# Side-chain changes in an antibody Fv against a DUF2218 protein

The target is a DUF2218 domain-containing protein from Hyphomicrobiales: MPVSEARIQSEYAQRYVGQLCKHFQHKLPVEYRAGTPTATGHITFEFGSCDLVGEDEILTMRAVAETEDDLRRLEDVLARHLERFAFRDNPPIVWADAA

The starting Fv: VH: EVQLQQSGAELVKPGASVKLSCTASGFTFTSNDMHWVKQRPEQGLEWIGRIDLNSGTTKYDPKFQGKATITADTSSNTAYLQLSSLTSEDTAVYYCARKFSMRYWGQGTTLTVSS VL: DIVLTQSQKFMSTSVGDRVSVTCKASQNIQVLLAWYQQKPGQSPKALIYSAYIRHSGVPDRFTGSGSGTDFTLTISNVQSEDLAEYFCQQAYDYPFTFGGGTKLEIK

Predicted complex (target, then binder):
Amino acid sequence: MPVSEARIQSEYAQRYVGQLCKHFQHKLPVEYRAGTPTATGHITFEFGSCDLVGEDEILTMRAVAETEDDLRRLEDVLARHLERFAFRDNPPIVWADAA
Amino acid sequence: EVQLQQSGAELVKPGASVKLSCTASGFTFTSNDMHWVKQRPEQGLEWIGRIDLNSGTTKYDPKFQGKATITADTSSNTAYLQLSSLTSEDTAVYYCARKFSMRYWGQGTTLTVSS
Amino acid sequence: DIVLTQSQKFMSTSVGDRVSVTCKASQNIQVLLAWYQQKPGQSPKALIYSAYIRHSGVPDRFTGSGSGTDFTLTISNVQSEDLAEYFCQQAYDYPFTFGGGTKLEIK
Repeated sequence: MPVSEARIQSEYAQRYVGQLCKHFQHKLPVEYRAGTPTATGHITFEFGSCDLVGEDEILTMRAVAETEDDLRRLEDVLARHLERFAFRDNPPIVWADAA
Repeated sequence: EVQLQQSGAELVKPGASVKLSCTASGFTFTSNDMHWVKQRPEQGLEWIGRIDLNSGTTKYDPKFQGKATITADTSSNTAYLQLSSLTSEDTAVYYCARKFSMRYWGQGTTLTVSS
Repeated sequence: DIVLTQSQKFMSTSVGDRVSVTCKASQNIQVLLAWYQQKPGQSPKALIYSAYIRHSGVPDRFTGSGSGTDFTLTISNVQSEDLAEYFCQQAYDYPFTFGGGTKLEIK
């Protein structure tokens, strides 16, 4: 299955995990564990899923989908939502296919 | 404003040990990483390791395992770098730096190892 | 270990010029690259993190660019106080590593 990962440096990493999870929890299955130093989340989409980890000052988003097209769609959905929440530091979001 | 105050210069003999300190002040809102960095004129900047002030966990560059020990005293907002079995290769300026991104740096401590 | 290479050890320029300091990583580090300035006799000062993001208080004339393996720090309208050594540093994986530095001289 195609996999992609973005590692984003932000002092708000744990906060962003919570914001993403809380945004989707009313529409999709979400597992969210708040905390410091580590926050975690898992969001299940109809076309894939995403694991979220905020630890240290790194937010890791790991997207999984059955097709490359679905993976690119999932990357776009996650990035657009994070960009809306990340107005404080506006971190760059760059995806790399996981090997 | 966050400030990192490091201990004074050290002149020590080969084979000895030394313990350098770095005290944070200004505010202590969120505890974060404290890093140690070695600088020699010909070798540039070398990351030694860091301690997570919340959990007490450490990470080291393998080159410094056995040489360096990083500890902290959270009650005094102080991190320590202990260097053992000193040689002339340990002569350097040692910096502490705070935050994952090494946003704030101390003034540096000069260590001279001389026979 | 991730090796960072700054191919130019020395650069010379004049006030008002535009200069670029390069940094090449031995592997893809996405955008997890920082830049530091060290003036003679001083400790390093953080300029940029995540390849692009200036720390607060850093003048606009310092800009970062690049992703993957090739990164650039650009200084526009160089000022006399920019006389310094510039280092890149990767925050992608432990151990953190620095580039060898680029010394900028101002005529």

The site combines strand residues R7, Q9 and I58 with loop residues D56, E57, P92 and V94 of the target. VH covers the acidic D56–E57 loop, while VL lies over R7 and the nonpolar P92–V94 patch.

All structures and binding outcomes here are computed, and nothing has been measured. Fv residues carry a VH or VL label and are numbered sequentially along each chain; unlabelled residues belong to the target. Each variant is built on and compared with the reference, the best design so far.

## VH F100Y and VL I53T

In silico, this variant's affinity declines relative to the starting reference. VH F100 in CDR-H3 lies against Q9, D56, E57 and I58, and VL I53 in CDR-L2 rests on P92. The variant has no reliable pose. Both changes bring a hydroxyl to a packing contact, which may be costly without a hydrogen-bond partner.

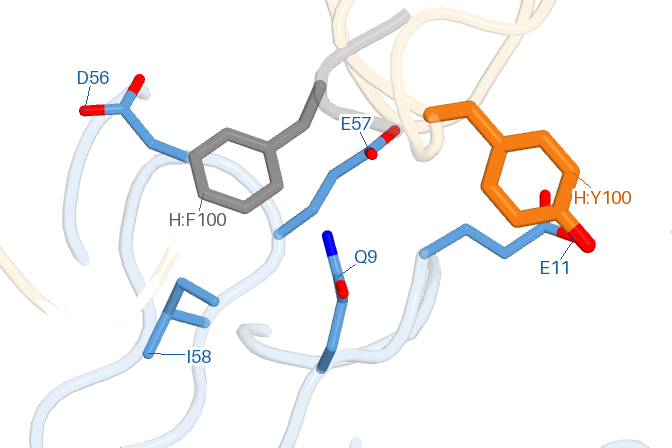
VH F100Y near Q9, E11 and D56–I58, with the old side chain gray, the new one orange and target residues blue. Only one of the repeated predictions is pictured each time, with dashes for its possible hydrogen bonds; the text goes by what most predictions agree on, which may be fewer bonds.

## VL A91Y and VL Y92P

This CDR-L3 pair is a predicted loss for binding. In the reference, VL A91 grazes Q9, while VL Y92 lies against R7 and hydrogen-bonds to it through the backbone. The variant cannot be placed with confidence. Proline restricts the backbone and lacks an amide hydrogen, and tyrosine may be too bulky at VL 91.

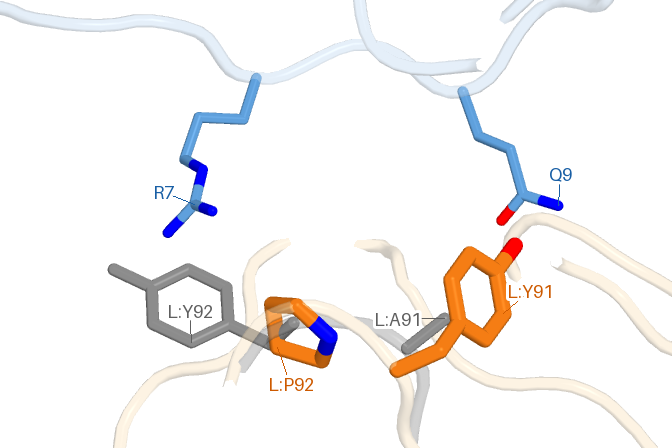
VL A91Y and Y92P overlaid on the reference pose, near R7 and Q9.

## VH R50L, VL V31G and VL S50G

Introducing these changes is expected to lower binding. VH R50 in CDR-H2 forms a salt bridge with D56, VL V31 in CDR-L1 covers P92 and V94, and VL S50 in CDR-L2 touches P92. No dependable pose emerges. Leucine cannot pair with a carboxylate and glycine offers no side chain, so either chain could be responsible.

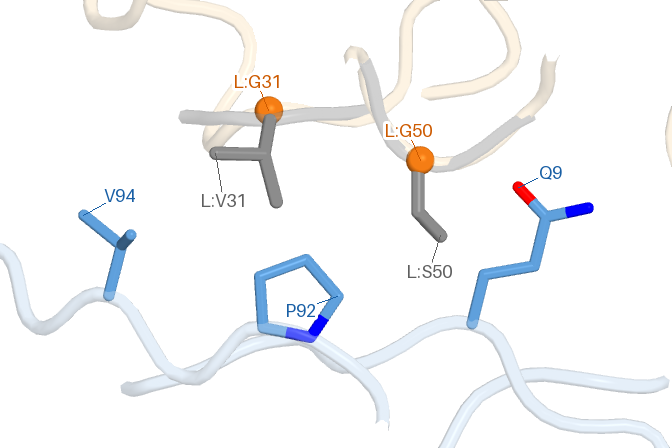
VL V31G and S50G overlaid on the reference pose, near Q9, P92 and V94.

## VH K99G, VH R103Q and VL D93N

This combination weakens predicted binding and leaves the pose uncertain. In the reference, VH K99 only brushes E11 and E57, and neither VH R103 nor VL D93 holds a steady contact. The contacts explain little, though removing positive charge from CDR-H3 may be unfavorable beside an acidic surface.

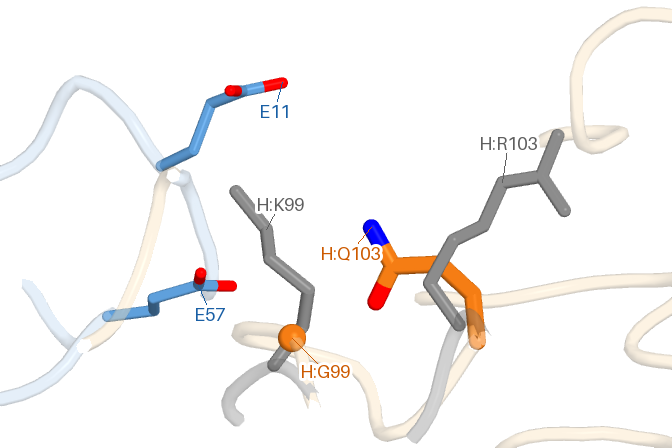
VH K99G and R103Q overlaid on the reference pose, with E11 and E57.

## VH D33L and VL Y52F

The computed affinity of this variant improves, and it becomes the reference. VH D33 in CDR-H1 has no stable contact, whereas leucine there packs against D56. VL F52 keeps the tyrosine's contact with P92. Elsewhere, VH S31 gains a hydrogen bond to E57 and VL Q30 reaches A6. Replacing an acid with nonpolar surface beside D56 plausibly helps, but the changes are not tested separately.

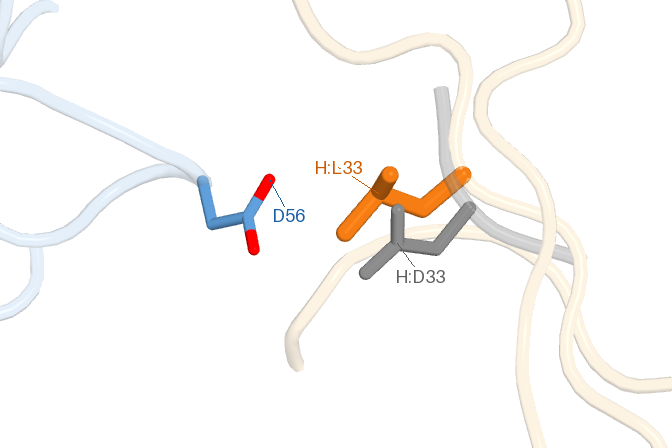
VH D33L beside D56.

## VH S31R and VL Q30H

This pair is modelled as binding-neutral, and the reference stays. VH R31 loses the serine's hydrogen bond to E57. VL H30 lies against E5 and R7 but lacks the glutamine's hydrogen bonds to their backbone and its packing with A6 and A96. A bond from VH T30 to E11 also disappears. The contacts do not explain why these losses cost so little.

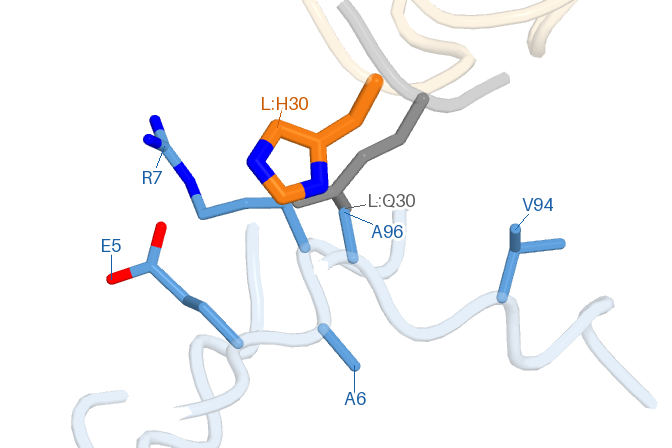
VL Q30H with E5, A6, R7, V94 and A96.

## VH S101N and VL Y49N

Introducing these asparagines is predicted to reduce binding. VH S101 in CDR-H3 skims Q9, and framework residue VL Y49 rests against it. Both new amides instead hydrogen-bond to E55. The pose shifts, separating VL Q30 from A6 and VL S50 from P92. The new bonds apparently do not repay the lost packing.

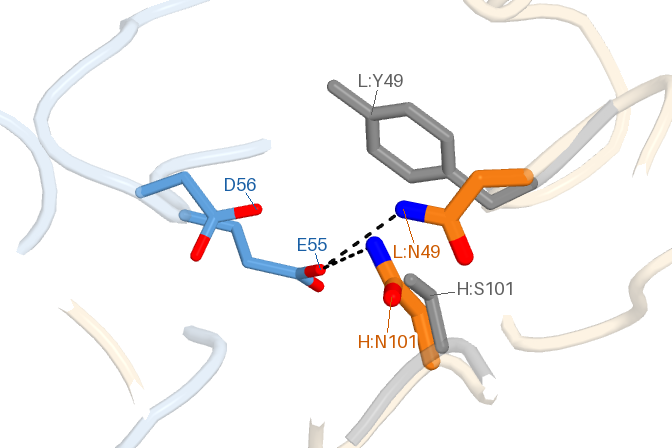
VH S101N and VL Y49N near E55 and D56, with the reference overlaid on the variant's pose.

## VH K99M and VL A91G

These changes leave computed binding about the same and are not kept. VH K99, which in this reference forms a salt bridge with E11, becomes a methionine that just reaches E57. VL G91 gives up a marginal contact with I58, and VH F100 comes off D56. The E11 salt bridge appears dispensable in this setting.

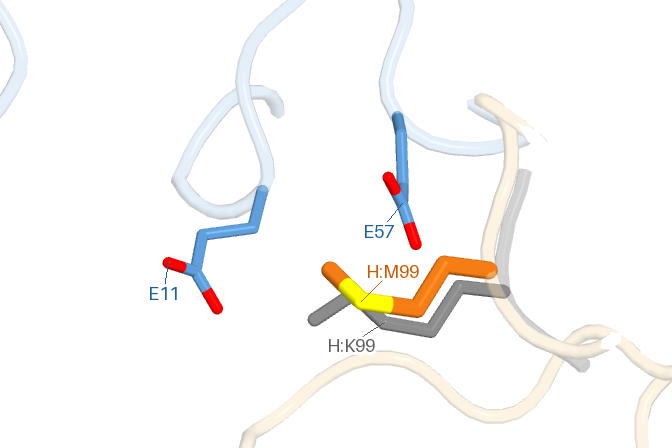
VH K99M with E11 and E57.

## VL L32Q and VL Y49S

In silico, this variant's affinity falls far below that of the reference, and no credible pose remains. VL L32 in CDR-L1 normally fits against R7 and I58, and VL Y49 against Q9. Glutamine puts a polar group beside I58 and serine removes a broad ring, probably undermining the packing across the target's strands.

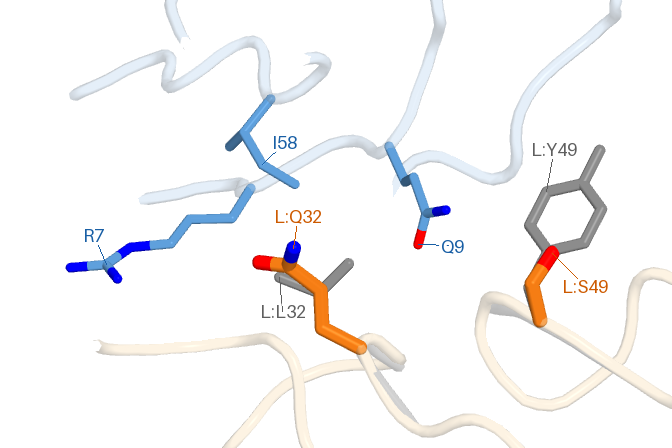
VL L32Q and Y49S overlaid on the reference pose, near R7, Q9 and I58.

## VH F29D, VH S55Y and VH K99R

This set is a predicted gain for binding and becomes the reference. VH 29 has no steady contact before or after. In CDR-H2, VH Y55 reaches where serine does not, hydrogen-bonding to T36 and lying against T36 and P37. VH R99 keeps the salt bridge to E11 and adds E57, as its broad guanidinium group allows. Either gain could outweigh the lost contacts of VH T30 with E11 and VL Q30 with A6.

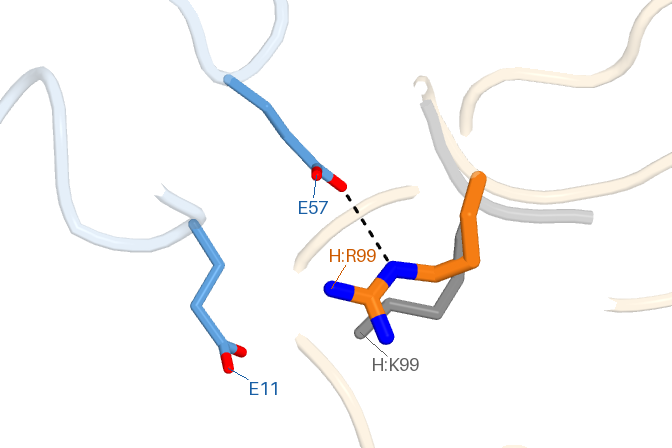
VH K99R with E11 and E57.

## VH S31N, VL H55Y and VL D93N

Introducing these changes is expected to leave binding intact, so the reference stands. VH N31 preserves the hydrogen bond to E57 and adds packing. VL 55 stays out of contact, and VL N93 turns a salt bridge with R7 into a hydrogen bond. VH S101 gains a bond to Q9, but VH D52 nears the like-charged D56, VH Y55 loses packing with T36 and VH R99 releases E11. These effects may cancel.

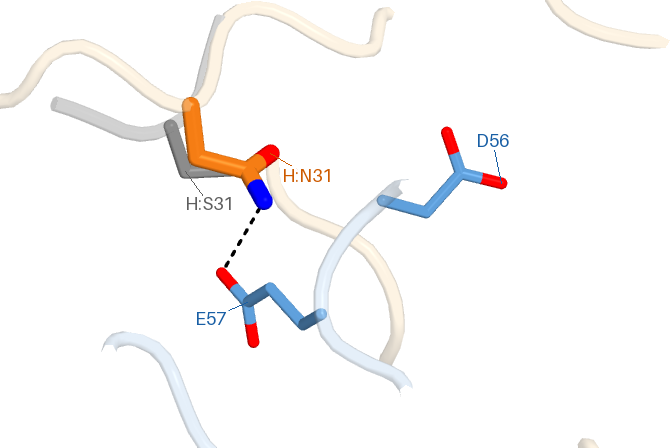
VH S31N with D56 and E57.

## VH R99K, VL Q30G and VL Y49L

This combination weakens modelled binding. VH K99 holds neither of the arginine's partners, E11 and E57. VL G30 only grazes V94, losing the glutamine's bonds to the E5 and R7 backbone and its contact with A96. VL L49 misses Q9. In addition, VL S50 leaves P92 and VH D52 approaches D56. The losses are too widespread to assign to one change.

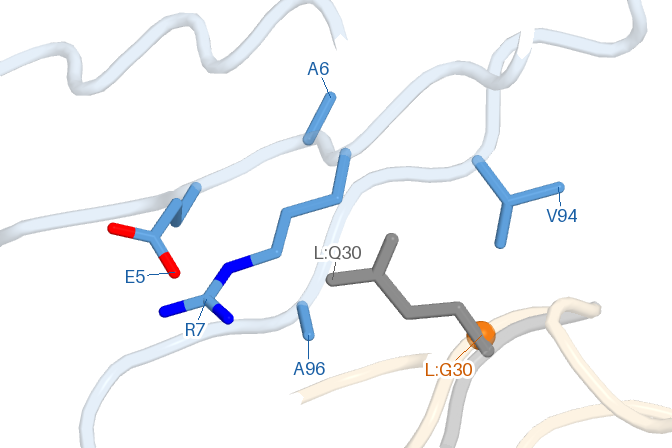
VL Q30G with E5, A6, R7, V94 and A96.

## VH S31G, VL S50E and VL Y92D

This variant's computed affinity drops sharply, and its pose is unresolved. The changes remove the VH S31 hydroxyl that bonds to E57, bring a charge to VL 50 beside P92, and strip away the VL Y92 ring that lies along R7. Although aspartate could in principle pair with R7, adding acids against an already acidic site may compound the lost packing.

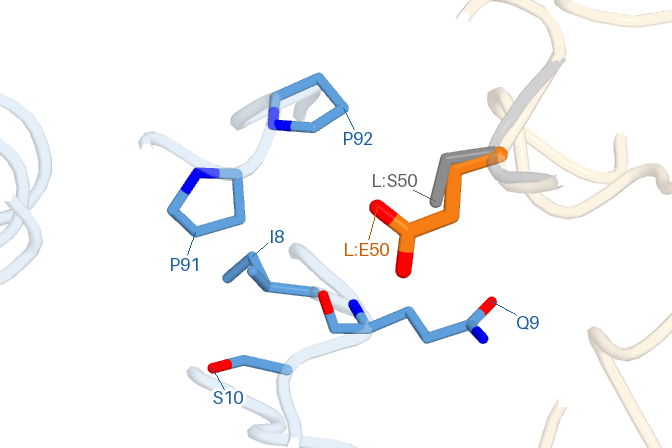
VL S50E overlaid on the reference pose, near I8–S10, P91 and P92.

## VL D93N and VL F96L

This CDR-L3 pair is a computed gain for binding and is carried forward. VL N93 again replaces the salt bridge to R7 with a hydrogen bond. VL 96 has no steady contact as either residue, and VL L32 loses its packing with I58. The contacts do not account for the gain. VL D93N has now appeared in worse, equal and better variants, so context or an indirect effect of VL F96L may matter.

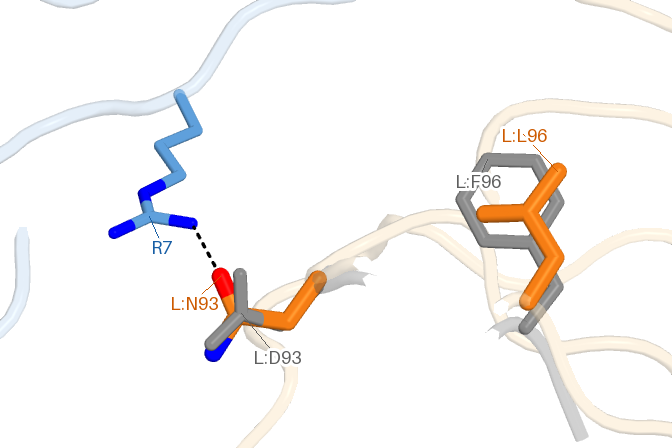
VL D93N and F96L with R7.

## VH L33M, VH D52S and VH S101R

Introducing these changes is predicted to lower binding. VH M33 retains the contact with D56, VH S52 loses a faint one with P37, and VH R101 presses against Q9, which serine only skims. VH F100 gains a backbone hydrogen bond to E57 but leaves D56, and VL Y49 leaves Q9. Arginine may displace its neighbors without finding an acidic partner.

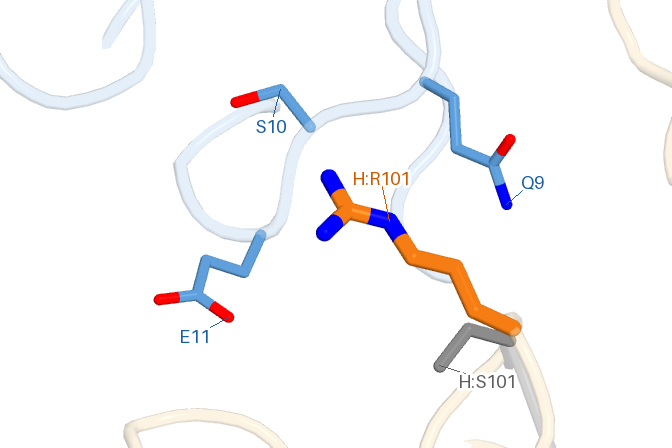
VH S101R with Q9, S10 and E11.

## VH F100L and VL A91S

This pair strengthens predicted binding and becomes the reference. VH L100 keeps the packing with Q9, E57 and I58, gives up D56 and adds a backbone hydrogen bond to E57. VL S91, like alanine, only brushes Q9 and I58. VH T30 now hydrogen-bonds to both the side chain and backbone of E11, while VL Y49 loses Q9. The smaller leucine may let VH settle closer, though serine's share is unknown.

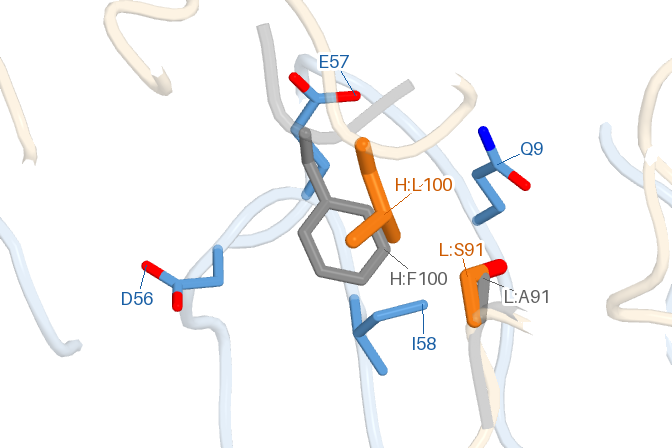
VH F100L and VL A91S with Q9, D56, E57 and I58.

## The resulting design

The best design overall: VH: EVQLQQSGAELVKPGASVKLSCTASGFTDTSNLMHWVKQRPEQGLEWIGRIDLNYGTTKYDPKFQGKATITADTSSNTAYLQLSSLTSEDTAVYYCARRLSMRYWGQGTTLTVSS VL: DIVLTQSQKFMSTSVGDRVSVTCKASQNIQVLLAWYQQKPGQSPKALIYSAFIRHSGVPDRFTGSGSGTDFTLTISNVQSEDLAEYFCQQSYNYPLTFGGGTKLEIK

It carries VH F29D, D33L, S55Y, K99R and F100L, with VL Y52F, A91S, D93N and F96L. Its predicted binding is far better than that of the starting Fv, and its interface is modelled with confidence.

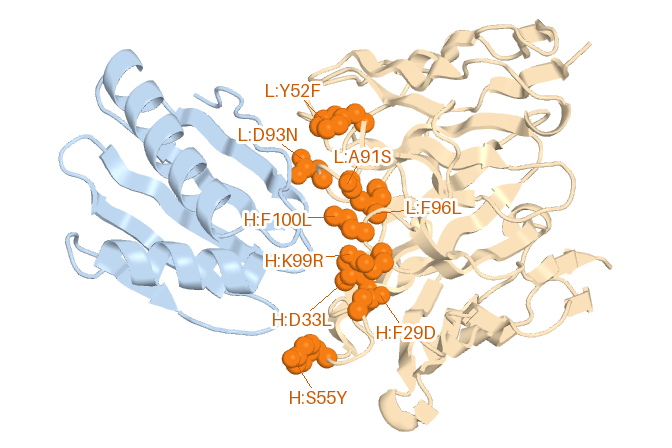
The whole complex, with the target pale blue, the Fv pale orange and side chains that differ from the start as orange spheres.

## What this target wants from a binder

Most changes come in groups, so preferences at single positions are inferences. At the acidic loop, the predictions favor arginines at VH 50 and VH 99, paired with D56 and E57, alongside leucines at VH 33 and VH 100. Hydrogen-bonding side chains complete this region: VH S31 at E57, VL Y94 at D56 and VH T30 at E11. The ring of VH Y55 extends the interface to T36 and P37.

Along the target's first strand, they favor VL L32 and Y92 packed against R7, VL N93 hydrogen-bonded to it, and VL Q30 reaching the backbone, although histidine is tolerated there. The P92–V94 patch suits the largely nonpolar cover of VL V31, F52 and I53, with a small serine at VL 50.

The predictions argue against acids at VL 50 or VL 92, proline at VL 92, bulk at VL 91 or VH 101, and glycine or polar replacements for hydrophobic packing residues. Every variant that replaces VL Y49 also fares worse, even though its contact with Q9 is absent at the end. A new hydrogen bond or salt bridge appears most useful when the surrounding packing survives.